Biochemist: What is the target, and where is the site?

Structural biologist: It is a Streptomyces protein of the esterase-like activity of phytase family, possibly just one domain. The site consists mostly of strands and loops.

Biochemist: The target sequence is: MIRIQRYTGEPGGAYTPDAQYAYLAGDGMNLVELVALDDEGGLLALEREYTAGLGTSVRVVQLSLAGARDVSGVDSLYGLPAADFADDTPVLDLAACPDGGPGVVATPGSNSRNPLLDNAEGMAVGKEWTSGEYKGWRPLYLISDDNGSGDQITRLYSLAVRLKP

The starting design, an 86-residue minibinder, is: GLLQFPPGVLDLDPDGWVTYYQRIPASVSAERVRRRASEEAGVPVEDITVVLADDDDDDDDDRYRLVTVRFRAGRIQPIMLIFDDD

Structural biologist: All structures and binding effects here come from computation rather than measurement. The starting design has no reliably predicted position on the target, and it is our first running best.

Biochemist: Every mutation is in the binder and is made on the running best. What about Gly8Gln in the first strand, with Asp56Tyr in a loop?

Structural biologist: That is a predicted loss. Neither design docks convincingly, so contacts cannot explain it.

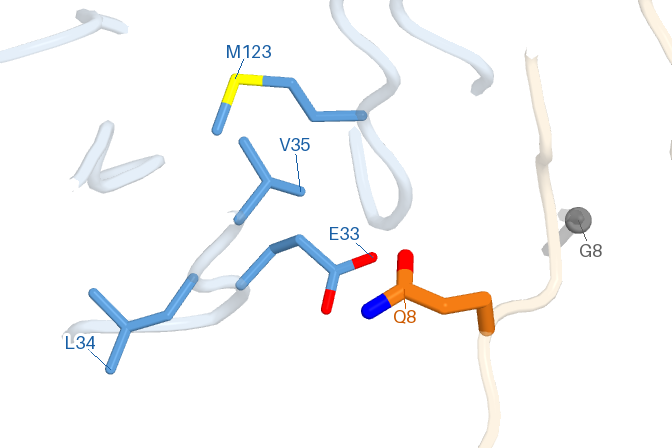
Gly8Gln near target Glu33, Leu34, Val35 and Met123, with the old binder laid onto the new pose (old side chains gray, new ones orange, target residues blue). Only one of the repeated predictions is pictured each time, with dashes for its possible hydrogen bonds; the text counts only contacts that most of the models share.

Biochemist: And Val9Ser, in the same strand?

Structural biologist: It is a poorer predicted binder. Serine suits strands less well than valine, but with the placement still uncertain, that is only a guess.

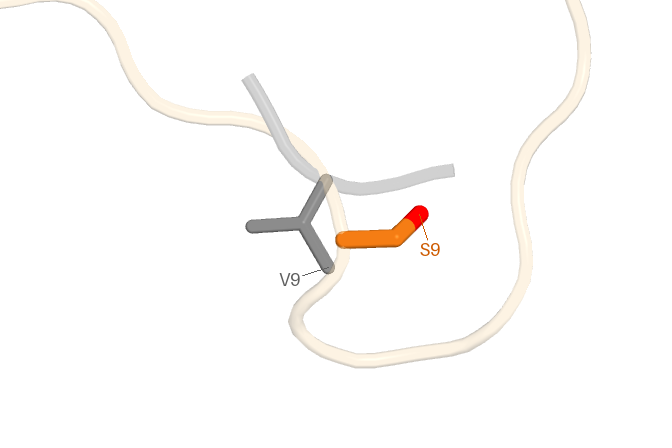
Val9Ser, with the old binder laid onto the new pose and no target residue close enough to draw.

Biochemist: What does Gln4Ile do in that strand?

Structural biologist: It brings a predicted gain and becomes the running best. The binder now has a credible pose, with Ile4 just brushing the target's Trp137 and Ala160. A nonpolar, strand-favoring residue may help this segment settle.

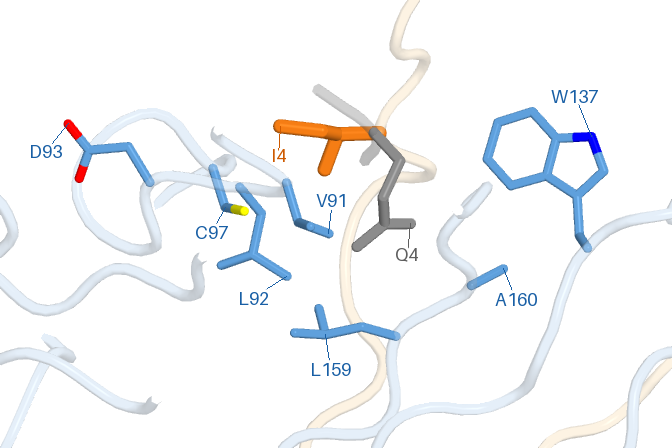
Gln4Ile with target Leu92, Trp137, Leu159 and Ala160.

Biochemist: How about Pro6Ala with Pro7Lys, further along?

Structural biologist: The predicted loss is large, and the pose becomes unreliable. Pro6 had no consistent contact, but Pro7 rested against the target's Pro98 and Leu159. A charge may suit that nonpolar patch poorly, though the mutations are not separated.

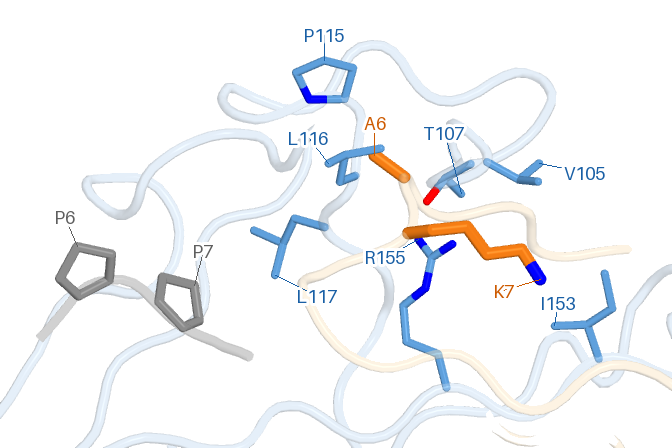
Pro6Ala and Pro7Lys, laid onto the earlier design's pose, with target Val105, Leu116, Ile153 and Arg155.

Biochemist: And Val9Thr?

Structural biologist: This is a poorer predicted binder, with no dependable pose. Val9 lay against the target's Val104 and Arg155. Threonine keeps the shape but adds a hydroxyl, so, taken with serine, it suggests this position prefers a nonpolar side chain.

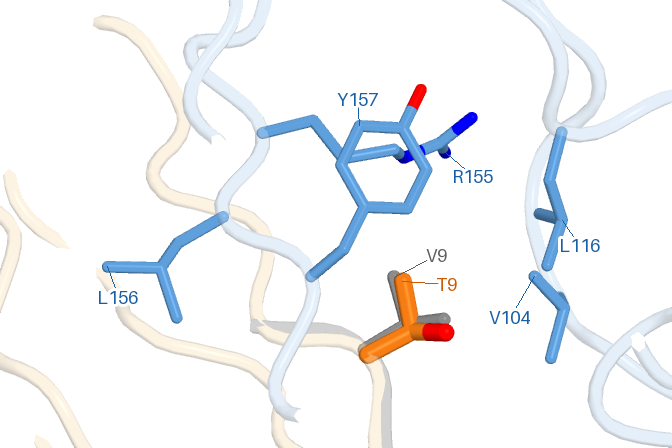
Val9Thr with target Val104, Arg155 and Tyr157.

Biochemist: What about Leu2Met in the opening loop, with Pro7Phe?

Structural biologist: The pair is a predicted gain and is carried forward. Met2, like leucine, only grazes the target's Pro90 and Val91. Phe7 keeps proline's contacts with Pro98 and Leu159 and adds Cys97, Leu116 and Tyr157. The ring plausibly fills that hydrophobic patch better, though neither mutation is isolated.

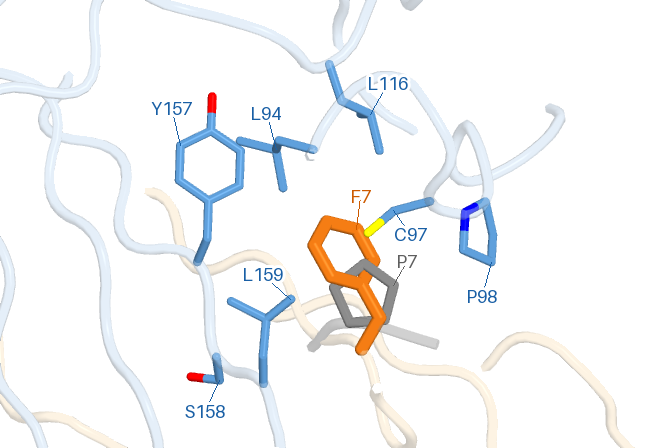
Pro7Phe with target Cys97, Pro98, Leu116, Tyr157 and Leu159.

Biochemist: And Leu3Arg in that loop, with Asp11Glu in the strand?

Structural biologist: The prediction is about level, so the running best stays. Arg3 trades the target's Leu92 for Trp137 and forms a backbone hydrogen bond with Arg162. Glu11 preserves aspartate's contact with Ile153 and salt bridge to Arg155. Phe7 also changes partners, and the gains and losses may cancel.

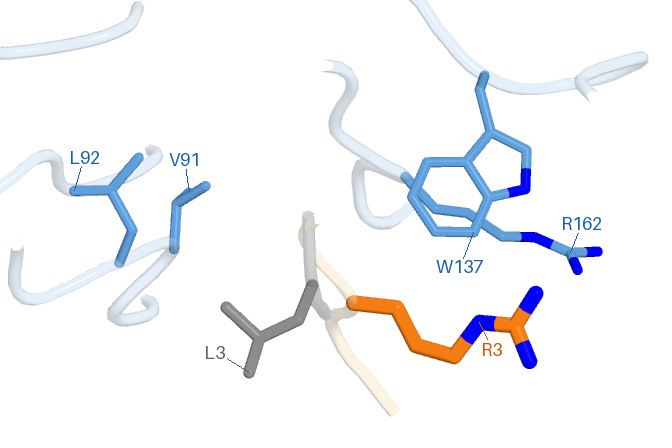
Leu3Arg with target Val91, Leu92, Trp137 and Arg162.

Biochemist: What of Tyr20Ala in the second strand and Leu66Asn in the fourth?

Structural biologist: Together they give a predicted loss. Tyr20 only skimmed the target's Ser158, and Ala20 has no lasting contact. Position 66 stays at the fringe, near Gly100. Such light contacts explain little; the cost may lie in the binder's own fold.

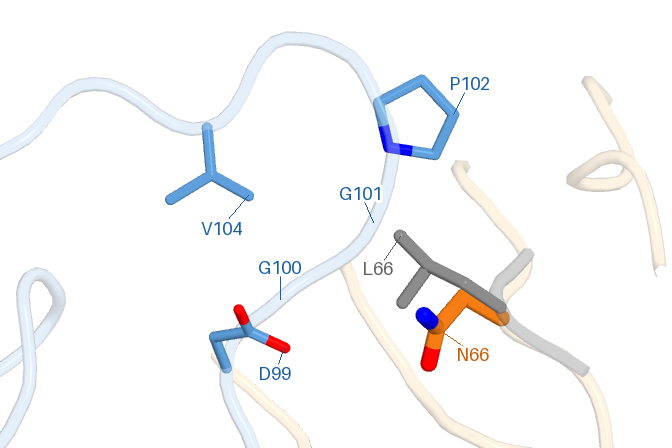
Leu66Asn with target Gly100, Gly101, Pro102 and Val104.

Biochemist: How does Phe7His with Asp11Asn fare?

Structural biologist: It is a far poorer predicted binder. The more polar His7 keeps the target's Cys97, Pro98 and Leu159 but loses Leu116 and Tyr157. Neutral Asn11 reduces the Arg155 salt bridge to a hydrogen bond. Either change could be responsible.

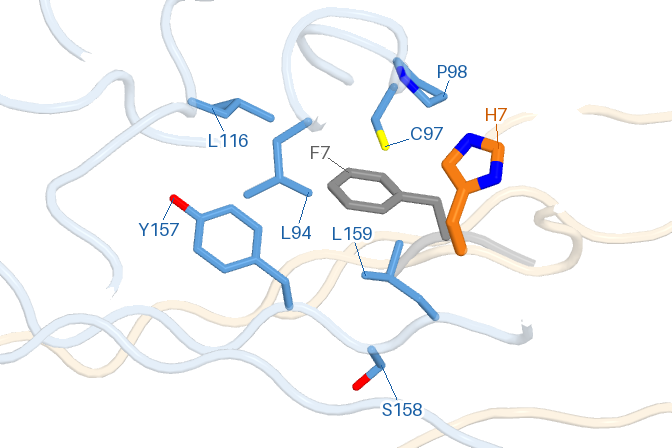
Phe7His with target Cys97, Pro98, Leu116, Tyr157 and Leu159.

Biochemist: And Leu10Phe, in the first strand?

Structural biologist: A predicted loss. Phe10 keeps the backbone hydrogen bond to the target's Leu156 and now leans on that residue too, but the binder's Ile76 loses contact with Thr154. The larger ring may crowd its neighbors.

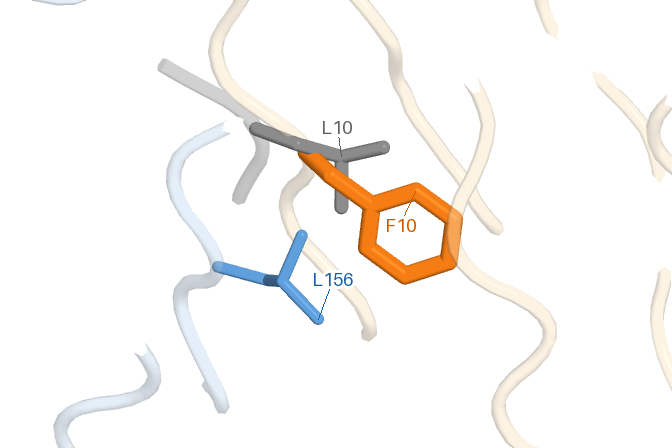
Leu10Phe with target Leu156.

Biochemist: What about Leu66Phe, with Asp84Glu in the tail?

Structural biologist: There is little predicted change, and neither is kept. Phe66 merely grazes the target's Gly100, while Glu84 rests on Gly132, which aspartate only brushed. Both positions look peripheral.

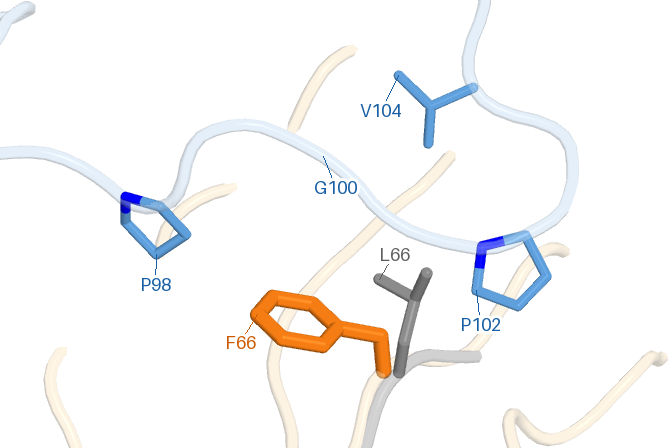
Leu66Phe with target Pro98, Gly100, Pro102 and Val104.

Biochemist: And Pro6Ser?

Structural biologist: That makes a poorer predicted binder. In the running best, Pro6 lies against the target's Tyr134 and its backbone hydrogen-bonds to Ala160. Ser6 loses both and hardly reaches Ser158 and Leu159, perhaps because it offers too little nonpolar surface.

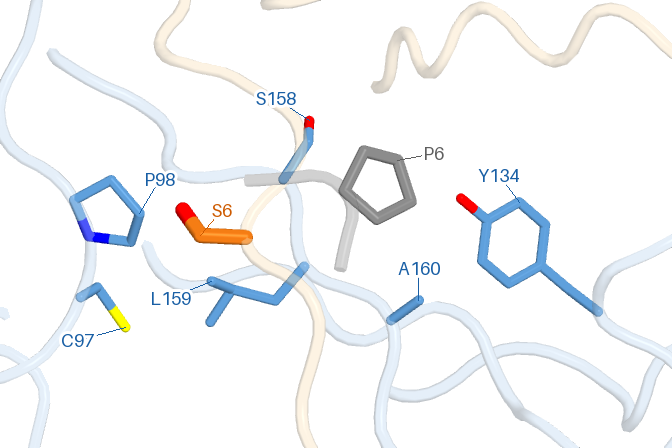
Pro6Ser with target Tyr134, Ser158, Leu159 and Ala160.

Biochemist: What happens with Leu3Phe, Ile4Ala and Phe5Lys, where the loop enters the strand?

Structural biologist: They yield a predicted gain and a new running best, in a shifted pose. Phe3 moves from the target's Leu92 to Val91 and gains a backbone hydrogen bond with Arg162. Ala4 keeps Leu92 but gives up Cys97 and Leu159. Lys5 retains the backbone bond to Ala160 and lays its long chain against Tyr134 and Trp137. Phe7 leaves Leu116 and Tyr157, gaining Tyr134 and a backbone bond to Ser158. Strand pairing may improve, but no single mutation can take the credit.

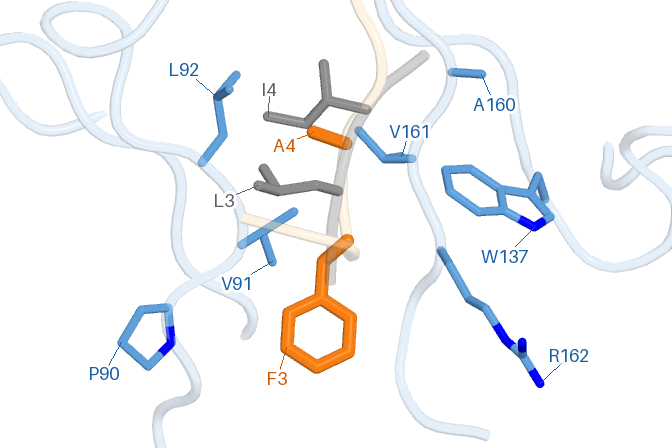
Leu3Phe and Ile4Ala with target Val91, Leu92, Trp137 and Arg162.

Biochemist: And Asp84Asn?

Structural biologist: The prediction is essentially unchanged, so Asp84 stays. Both residues only skim the target's Gly132 and Glu133, suggesting that this charge matters little.

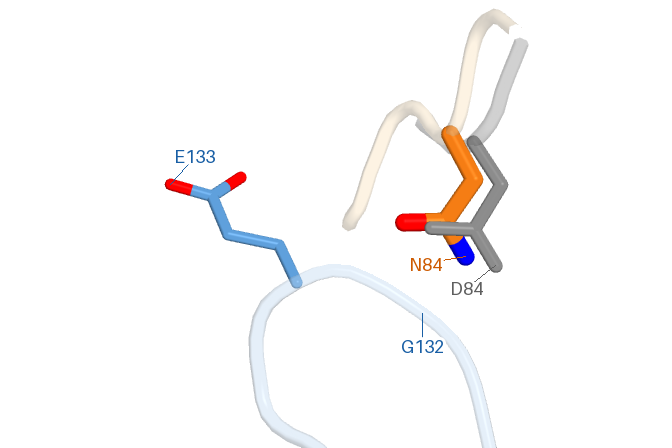
Asp84Asn with target Gly132 and Glu133.

Biochemist: How about Phe7Trp, with Pro14Phe and Asp84Met in loops?

Structural biologist: That is a large predicted loss, and the pose moves. Trp7 reaches the target's Cys97, Pro98 and Leu116 but loses Tyr134 and the Ser158 backbone bond, while Phe3 loses its bond to Arg162. Phe14 keeps Gln152 but drops Asp151, and Met84 settles against Gly132. Tryptophan's bulk may disturb the pairing, although the other mutations could contribute.

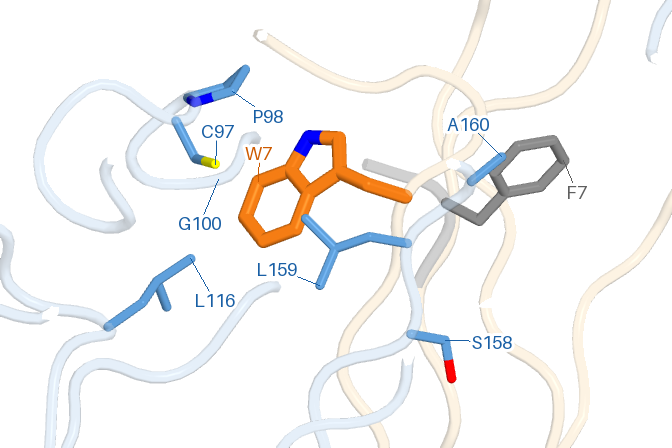
Phe7Trp with target Cys97, Pro98, Leu116, Ser158 and Leu159.

Biochemist: And Pro6Leu with Leu12Tyr, both in the first strand?

Structural biologist: This is a better predicted binder and becomes the running best. Leu6 touches the target's Leu159, as proline did, and Tyr12 keeps the backbone bond to Thr154, so contacts do not explain the gain. Replacing proline frees a backbone NH and might regularize the strand.

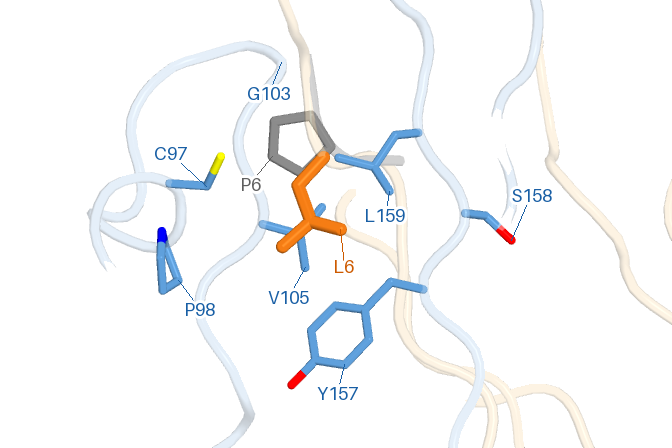
Pro6Leu with target Cys97, Pro98, Tyr157 and Leu159.

Biochemist: What about Phe3Leu with Leu6Pro?

Structural biologist: Restoring those residues gives a predicted loss. Both keep their own contacts, but the binder's Met2 loses the target's Trp137, and Pro14 loses Asp151. Phe3, Leu6 or both may help seat the whole segment.

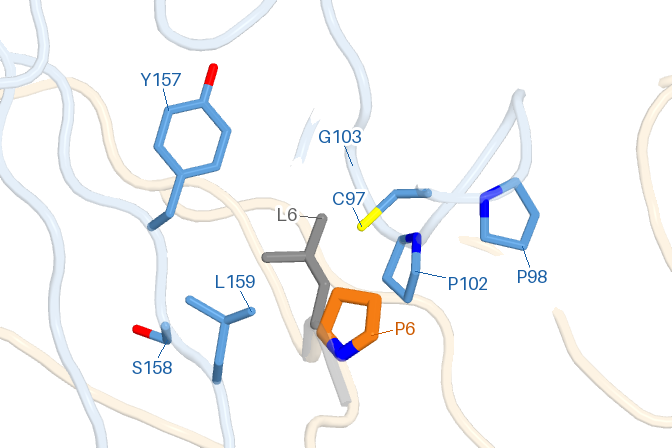
Leu6Pro with target Cys97, Pro98, Tyr157 and Leu159.

Biochemist: And Lys5Ile?

Structural biologist: It is roughly neutral in the prediction, and Lys5 stays. Ile5 keeps the target's Trp137 and the Ala160 backbone bond but loses lysine's packing and hydrogen bond with Tyr134, which therefore seem dispensable here.

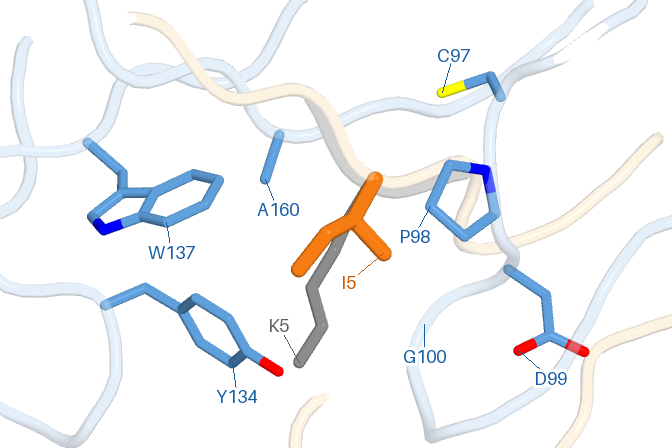
Lys5Ile with target Tyr134, Trp137 and Ala160.

Biochemist: Which design is best overall?

Structural biologist: The one carrying Leu2Met, Leu3Phe, Gln4Ala, Phe5Lys, Pro6Leu, Pro7Phe and Leu12Tyr. It is a far better predicted binder than the start, with a confidently modelled interface.

Its sequence is: GMFAKLFGVLDYDPDGWVTYYQRIPASVSAERVRRRASEEAGVPVEDITVVLADDDDDDDDDRYRLVTVRFRAGRIQPIMLIFDDD

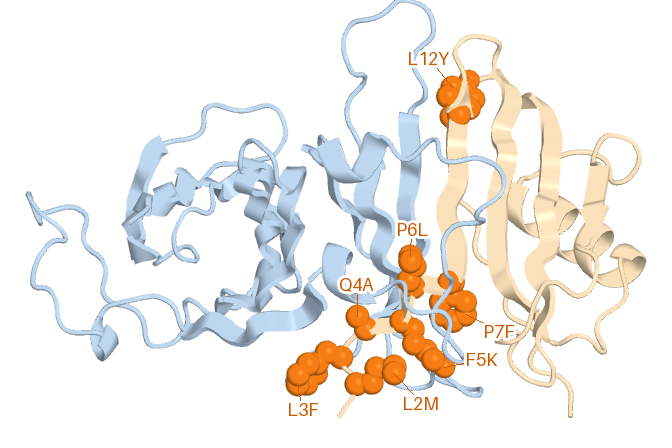
The final complex, with the target pale blue, the binder pale orange and side chains that differ from the start as orange spheres.

Biochemist: So what does this target want from a binder?

Structural biologist: The predictions favor an extended segment pairing with the target's backbone at Thr154, Leu156, Ser158, Ala160 and Arg162, through binder positions 3, 5, 7, 8, 10 and 12.

Along it, they favor nonpolar side chains: Phe3 against the target's Val91, Leu6 against Leu159, Phe7 against Tyr134 and Ala160, Val9 against Arg155 and Tyr157, and Leu10 against Leu156. Position 5 accepts lysine or isoleucine beside Trp137, and position 11 appears to suit an acid facing Arg155. The binder's Ile76, Pro78, Met80 and Ile82 cover a second hydrophobic patch, including Trp129, Tyr141 and Ile143, though no mutation probes them.

The predictions disfavor serine at 6, serine or threonine at 9, and phenylalanine at 10. Lysine, histidine and tryptophan at 7 also look best avoided, although each appears only alongside other mutations.